# Side-chain edits in a minibinder against ribonuclease P protein

The target is the ribonuclease P protein component from Thermodesulfobacteriota.

Target sequence: MKKEGLSSKERLRKDEEFQAVFREGKKVWIDAILLIIYKPNDFNYRRLGIIVSKKIKKATQRNRVKRLIREFFRRNKDLFPENCDIIIIPHPNLLNFKYRDFVGVVKEKLLSLRKIETSSHDKKIDN

Starting binder sequence: PEELERKLEKIREHGSPDAEEIAEELEKILKLALRAGGKNEEVYRELKEAKDRNVERLNKKLERKESIKEYLKGVDLILDVVEFVNALADYILQ

Predicted starting complex, target first:
């Protein structure tokens, strides 16, 4: 098990785990690229689930999309909420992006949202 | 414009009443944008309002889906709508 890779405990696998995130999770829509859904968990690590739309029919393309998302997640774990179960649902349009362009757009959005969440959380605590 | 029409067709291809209703509304805005031929604040505002209203409504419907399959269909529609809106917004703002 690689330290920077995704171990089996860091992956969502069961339908009930996915359903809990779908029902209770916060949604972050990143343009026409992907949807991120996340929900706090009771672990000290993130868990990632990737669901690829059936619109992406070729197995090679489905595997490529999954690899792109896993690589981005692995290299940028700190951009994602800690102690959360995370589902990423890529749009087929993701296949039209060069990796660097995709990374830039997603990072910018995630950084912006963390600033907003931090502000809201701080206000709650102060009161 | 041909690219915008293709993206609009992707929305219609979902085949649901929601998809058809949204596509018709966005088509009207597309025609307004094409007649304006360039920057038009009123058309841009109308597009933004249409996006916000429709995405919000579809997003609320996602929360009621019981199966992952149906949930994913809803996600695909929302992303296709956003893709069209972003492309048309770029056209309007040139």
């Amino acid at each position: 098990m690689k330290k920077e890779g995704l171990s089996s405990k860091e992956r969502l696998r069961k339908d009930e785990e996915f359903q809990a995130v779908f029902r209770e999770g916060k949604k972050v829509w990143i343009d026409a690229i992907l949807l991120i859904i996340y929900k706090p968990n009771d672990f000290n690590y993130r868990r990632l689930g990737i669901i690829v739309s059936k619109k992406i029919k070729k197995a090679t393309q489905r595997n490529r999309v999954k690899r792109l998302i896993r690589e981005f997640f692995r290299r940028n774990k700190d951009l994602f909420p800690e102690n959360c179960d995370i589902i990423i649902i890529p749009h087929p349009n993701l296949l039209n992006f060069k990796y660097r362009d995709f990374v830039g757009v997603v990072k910018e959005k995630l950084l912006s949202l963390r600033k907003i969440e931090t502000s809201s959380h701080d206000k709650k605590i102060d009161n | 414009p041909e690219e915008l029409e293709r993206k609009l067709e992707k929305i219609r291809e979902h085949g649901s009443p929601d998809a058809e209703e949204i596509a018709e509304e966005l088509e009207k805005i597309l025609k307004l944008a094409l007649r304006a031929g360039g920057k038009n604040e009123e058309v841009y505002r109308e597009l933004k309002e249409a996006k916000d209203r429709n995405v919000e409504r579809l997003n609320k419907k996602l929360e009621r889906k019981e199966s992952i399959k149906e949930y994913l269909k809803g996600v695909d529609l929302i992303l296709d709508v956003v893709e069209f809106v972003n492309a048309l917004a770029d056209y309007i703002l040139q």

All structures and binding outcomes described here are computed predictions, not measurements.

1. The first candidate is K51Y + N59E, both in helix 3 of the binder. Lys51 has no steady contact with the target, while Asn59 rests against target Lys27. The candidate scores below the starting design, which remains the current lead. It cannot be placed reliably on the target, so its contacts offer no explanation, and neither edit can be blamed alone.

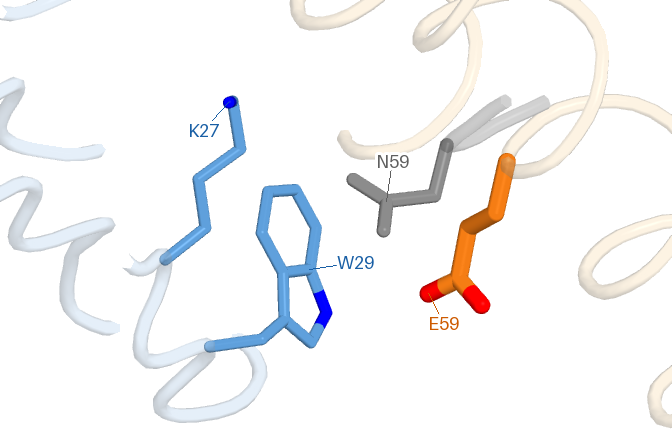
N59E beside target Lys27 and Trp29, with the old side chain in gray, the new one in orange and target residues in blue. The close-ups each come from a single predicted structure, whose polar contacts are dashed; some don't hold up in repeat predictions, and the text doesn't count them.

2. V82R changes a helix 4 valine that lies against target Asp31. The modelled interaction gets much stronger, and this candidate becomes the current lead. Arg82 lies along target Trp29 and Ala32 and hydrogen-bonds to the backbone of Asp31. Nearby, binder Leu79 gains contact with Ala32, and binder Asn86 forms a hydrogen bond to Asp31. Arginine probably suits this site because its long stem covers nonpolar surface while its tip reaches the backbone of the target loop.

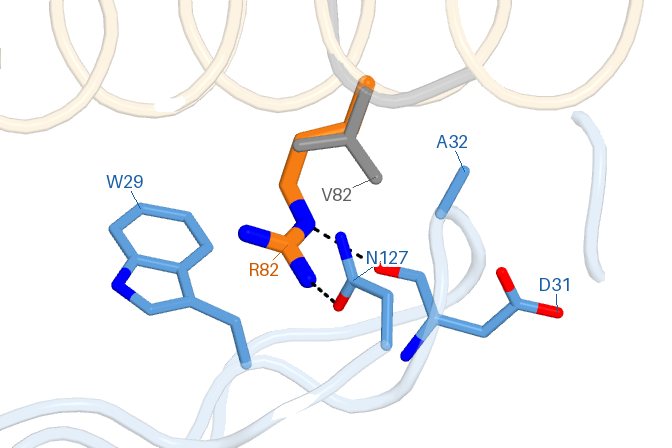
V82R with target Trp29, Asp31 and Ala32.

3. D52R + Y71V pairs an edit at helix 3 Asp52, which has no lasting target contact, with one at helix 4 Tyr71, which sits against target Phe22 and Ile37. The candidate scores far below the current lead and is dropped. No dependable binding arrangement emerges. Valine may be too small to cover the hydrophobic patch under the tyrosine ring, although D52R could also contribute.

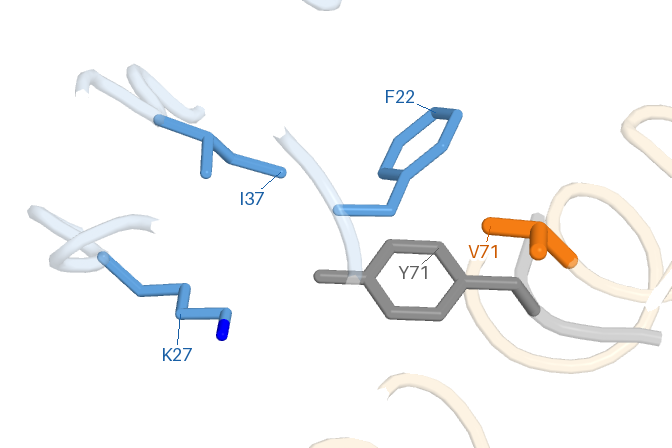
Y71V with target Phe22, Lys27 and Ile37.

4. R82H replaces the arginine that touches target Trp29 and Ala32 and bonds to the Asp31 backbone. The modelled interface deteriorates, so Arg82 stays. His82 touches Asp31 and Ala32 but lacks the Trp29 contact and the backbone hydrogen bond. The contacts that binder Leu79 and Asn86 gained with arginine also disappear. Histidine seems too short to engage this loop in the same way.

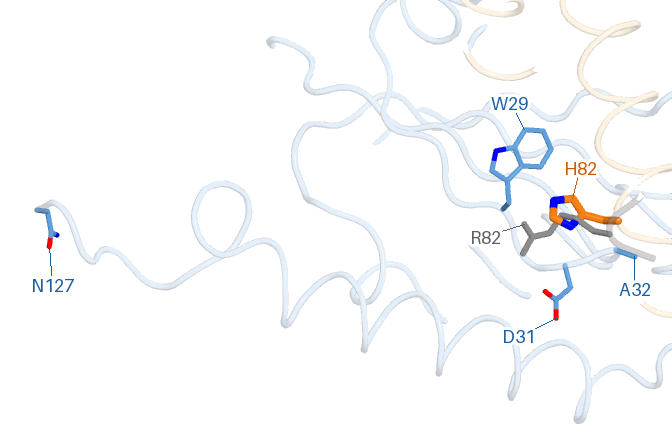
R82H beside target Trp29, Asp31 and Ala32.

5. Y71D, on its own, exchanges the ring lying against target Phe22 and Ile37 for a small acidic group. The edit is predicted to destabilize the complex and is not kept. Asp71 still meets Phe22 but no longer reaches Ile37. Binder Glu63 loses a salt bridge to target Lys27, although binder Ile68 picks up target Phe18. As with valine, the likely problem is poor coverage of a hydrophobic patch, here with the added cost of a charge.

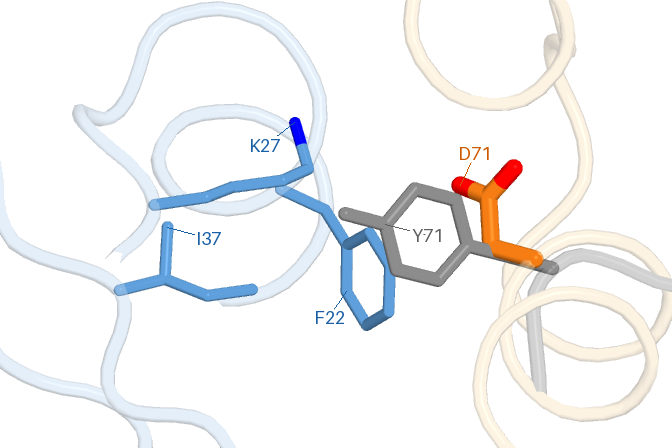
Y71D beside target Phe22, Lys27 and Ile37.

6. In D52G + L72M, helix 3 Asp52 has no regular partner on the target, whereas helix 4 Leu72 contacts target strand residues Ile51 and Ile89. The candidate scores about level with the current lead, and neither edit is adopted. Met72 keeps both isoleucines and adds target Ser53, while binder Ile68 loses touch with target Gln19. One flexible hydrophobic side chain appears to stand in for another of similar size.

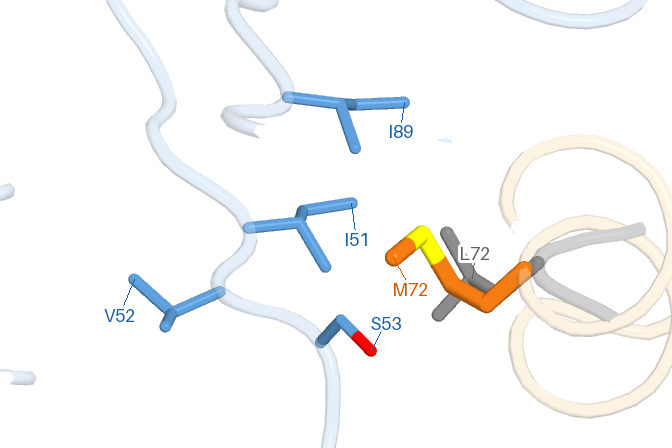
L72M with target Ile51, Val52, Ser53 and Ile89.

7. V75Y puts an aromatic ring on helix 4, where valine sits among target Trp29, Leu35 and Ile89. The modelled interface deteriorates sharply, and Val75 is retained. The binder shifts, leaving Tyr75 only grazing target Ile89 and His91. Binder Ile68 and Tyr71 find new contacts, but binder Leu62 and Glu63 part from target Lys27, and binder Leu79 from Trp29. The space against these strands probably fits a small hydrophobic residue and cannot take tyrosine.

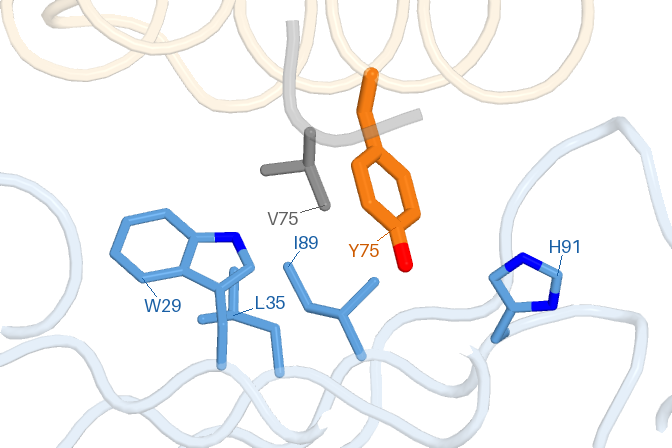
V75Y with target Trp29, Leu35, Ile89 and His91.

8. E24R + R82K alters helix 2 Glu24, which makes no consistent target contact, and Arg82, which engages target Trp29, Ala32 and the Asp31 backbone. This pair scores far below the current lead and is discarded. Its position on the target is too uncertain to assign contacts. Lysine keeps the charge but lacks arginine's flat, hydrogen-bonding guanidinium group, which may matter here, though an effect of E24R cannot be excluded.

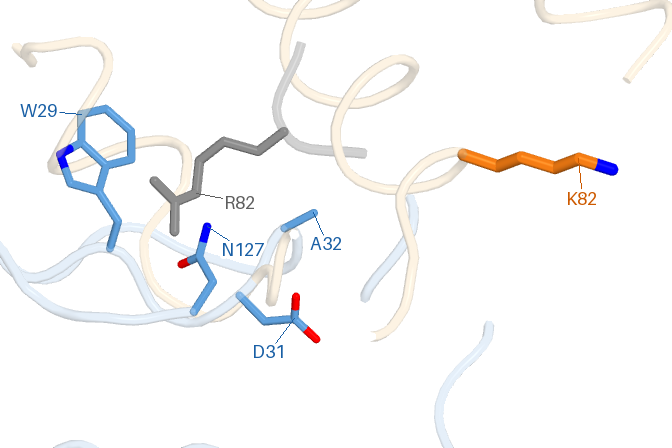
R82K, with the variant laid onto the earlier design's pose, near target Trp29, Asp31 and Ala32.

9. N59D + E66K edits two lightly engaged residues: Asn59 brushes target Lys27 and Trp29, and Glu66, in a binder loop, brushes target Gln19. The modelled interface improves, and both edits pass into the current lead. Asp59 forms a salt bridge with Lys27 and both touches and hydrogen-bonds to Trp29, while Lys66 has no steady partner. A carboxylate beside a lysine and an indole NH is the more plausible source of the gain, but neither edit is tested alone.

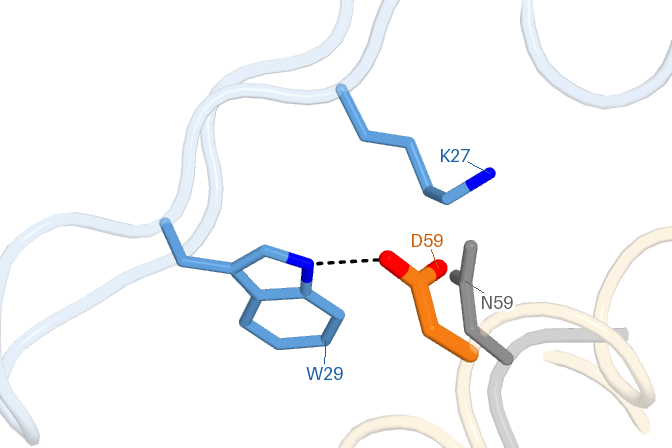
N59D with target Lys27 and Trp29.

10. D59W swaps the aspartate paired with target Lys27 and Trp29 for the largest aromatic side chain. The modelled interaction gets weaker, so Asp59 remains. Trp59 spreads across target Phe22, Lys27, Trp29, Leu35 and Ile37, but the salt bridge and hydrogen bond are gone. The binder also moves, and its Leu62 leaves Lys27 and Trp29 as its Glu63 and Ile68 find new partners. Broader contact apparently does not repay the lost polar pairing and the displacement.

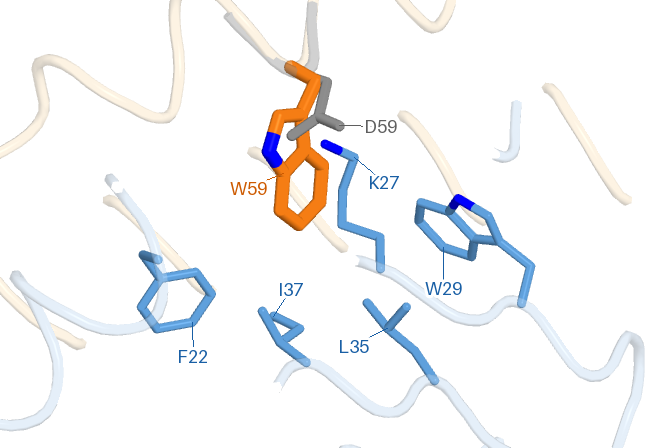
D59W, with the old binder laid onto the new pose, near target Phe22, Lys27, Trp29, Leu35 and Ile37.

11. I78M changes a helix 4 isoleucine that leans on target Trp29. The modelled interaction is essentially unchanged, and the current lead keeps Ile78. Met78 also meets Trp29, though binder Asp59 sits less snugly against that ring and binder Arg82 loses its bond to the backbone of target Asp31. Either hydrophobic residue seems adequate; the contacts do not explain why those losses cost so little.

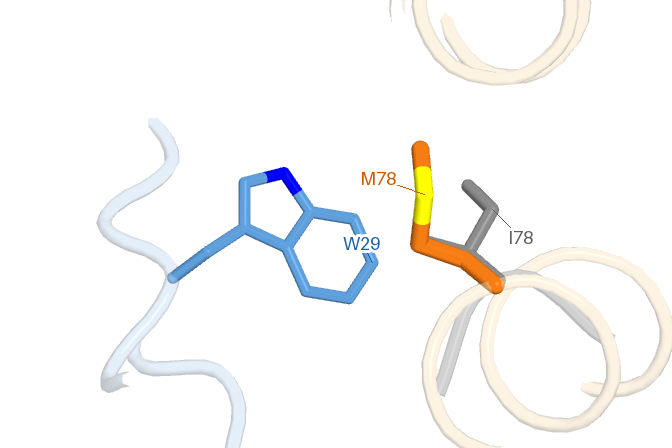
I78M beside target Trp29.

12. L79I substitutes an isomer for the helix 4 leucine that spans target Trp29, Ala32 and His91. The candidate scores below the current lead and is set aside. Ile79 retains only His91. Despite some added contact elsewhere, hydrogen bonds are lost from binder Asp80 to His91 and from binder Arg82 to the backbone of target Asp31. Branching closer to the backbone probably denies isoleucine the reach of leucine, so hydrophobicity alone is not enough.

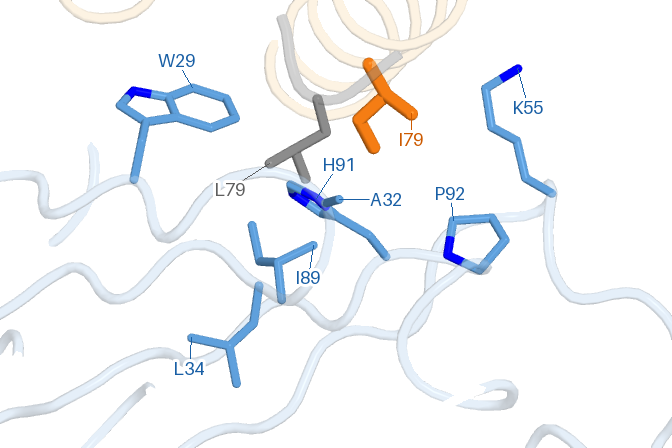
L79I among target residues including Trp29, Ala32, Leu34 and His91.

13. D59E adds one methylene group to the side chain that bridges target Lys27 and Trp29. This is predicted to destabilize the complex, and aspartate stays. Glu59 still touches and hydrogen-bonds to Trp29, but the salt bridge to Lys27 is missing. Since the charge is the same, the likely cause is geometry, with the shorter aspartate placing its carboxylate where it can serve both partners.

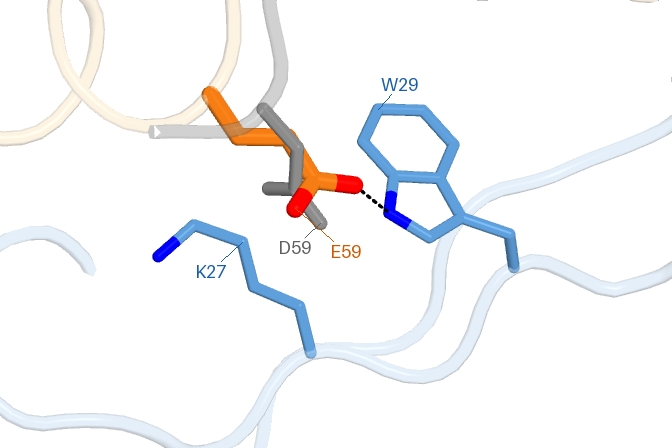
D59E beside target Lys27 and Trp29.

14. E83D shortens a helix 4 glutamate that rests against target Asn93. The modelled interface neither improves nor deteriorates appreciably, so Glu83 is kept. Asp83 hydrogen-bonds to Asn93 and touches target His91, and binder Asp76 gains contact with target Lys55. Length appears to matter less here than at position 59, perhaps because either acid can reach Asn93.

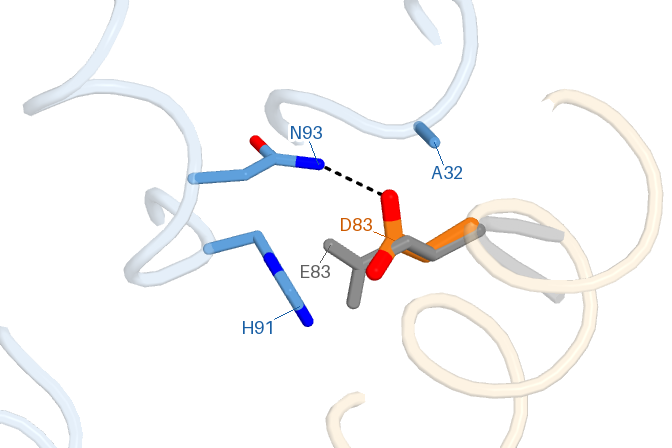
E83D with target Ala32, His91 and Asn93.

15. L72V shortens the helix 4 leucine that contacts target Ile51 and Ile89. The edit is predicted to stabilize the complex and joins the current lead. Val72 touches target Ser53 and Ile89, giving up Ile51. Binder Tyr71 now reaches Ile89 and binder Asp59 settles against target Lys27, while binder Ile68 leaves target Gln19. A side chain smaller than leucine or methionine may let the helix seat more closely on the target strands.

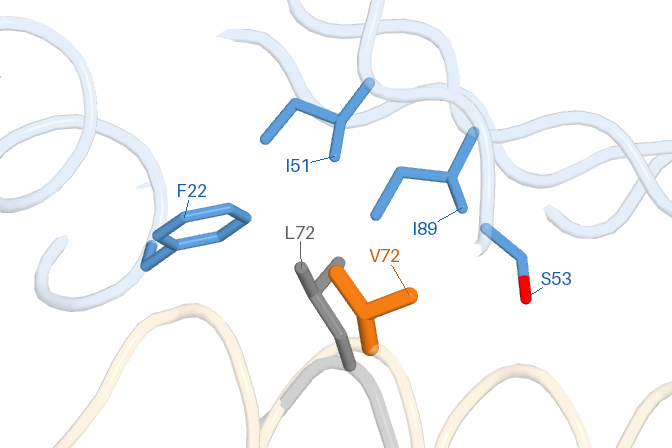
L72V with target Phe22, Ile51, Ser53 and Ile89.

16. V72W + D80T makes two edits in helix 4. Val72 lies against target Ser53 and Ile89, and Asp80 has a salt bridge to target Lys55 and a hydrogen bond to target His91. The candidate scores far below the current lead and is not carried forward. The prediction yields no trustworthy placement. Tryptophan may crowd a site that favors valine, and threonine cannot form the salt bridge, but the two effects cannot be separated.

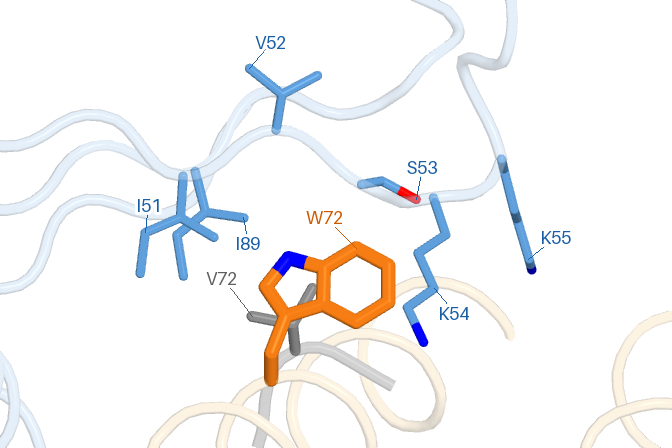
V72W among target residues including Ile51, Ser53, Lys55 and Ile89.

17. L62F introduces a ring in helix 3, where leucine lies across target Lys27 and Trp29. The modelled interaction gets weaker, and Leu62 stays. Phe62 makes no lasting target contact, and binder Asp59 loses its hold on Trp29, including the hydrogen bond. Binder Glu83 also leaves target Asn93, while binder Val72 gains target Ile51. The rigid ring probably fits poorly in leucine's place and disturbs its neighbor.

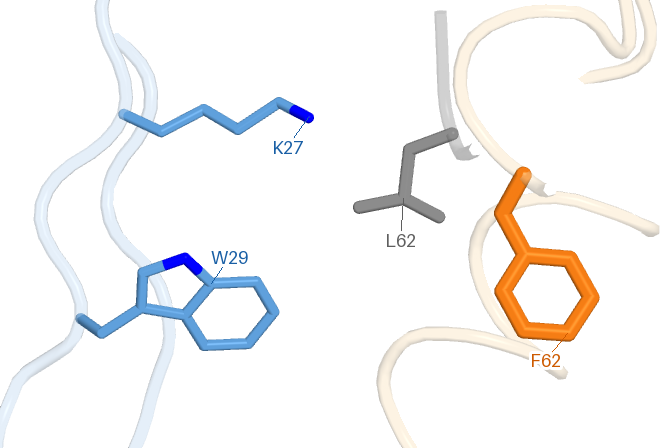
L62F beside target Lys27 and Trp29.

The best design overall is candidate 15, which carries N59D + E66K + L72V + V82R. It scores far above the starting design, and its interface is predicted with confidence.

Final binder sequence: PEELERKLEKIREHGSPDAEEIAEELEKILKLALRAGGKNEEVYRELKEAKDRNVERLDKKLERKKSIKEYVKGVDLILDVREFVNALADYILQ

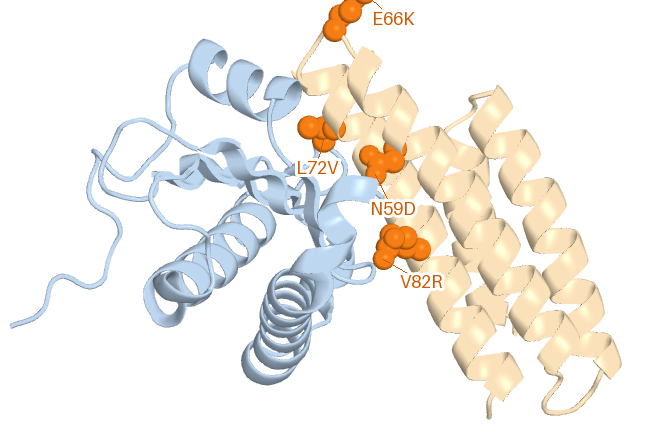
The whole final complex, with the target in pale blue, the binder in pale orange and the side chains that differ from the start as orange spheres.

Against this target, the predictions favor a binder that lays the hydrophobic face of helix 4 across the target strands, with side chains of closely matched size. Small valines suit binder positions 72 and 75, next to target Ile89. Position 71 does best with its aromatic tyrosine over target Phe22 and Ile37, and positions 62 and 79 with leucine against target Trp29. Position 78 accepts isoleucine or methionine.

Around this core, the predictions favor precisely placed polar groups. The clearest gain comes from arginine at binder position 82, reaching target Trp29 and the loop at Asp31 and Ala32. Aspartate is preferred at binder position 59, between target Lys27 and Trp29, while position 83 takes either acid. In the final model, binder Asp76 and Asp80 engage target Ser53, Lys55 and His91, though their individual worth is untested. The changes to avoid are bulky rings at binder positions 59, 62, 75 and possibly 72, small replacements for Tyr71, histidine at 82, and seemingly conservative edits that alter reach, such as D59E and L79I.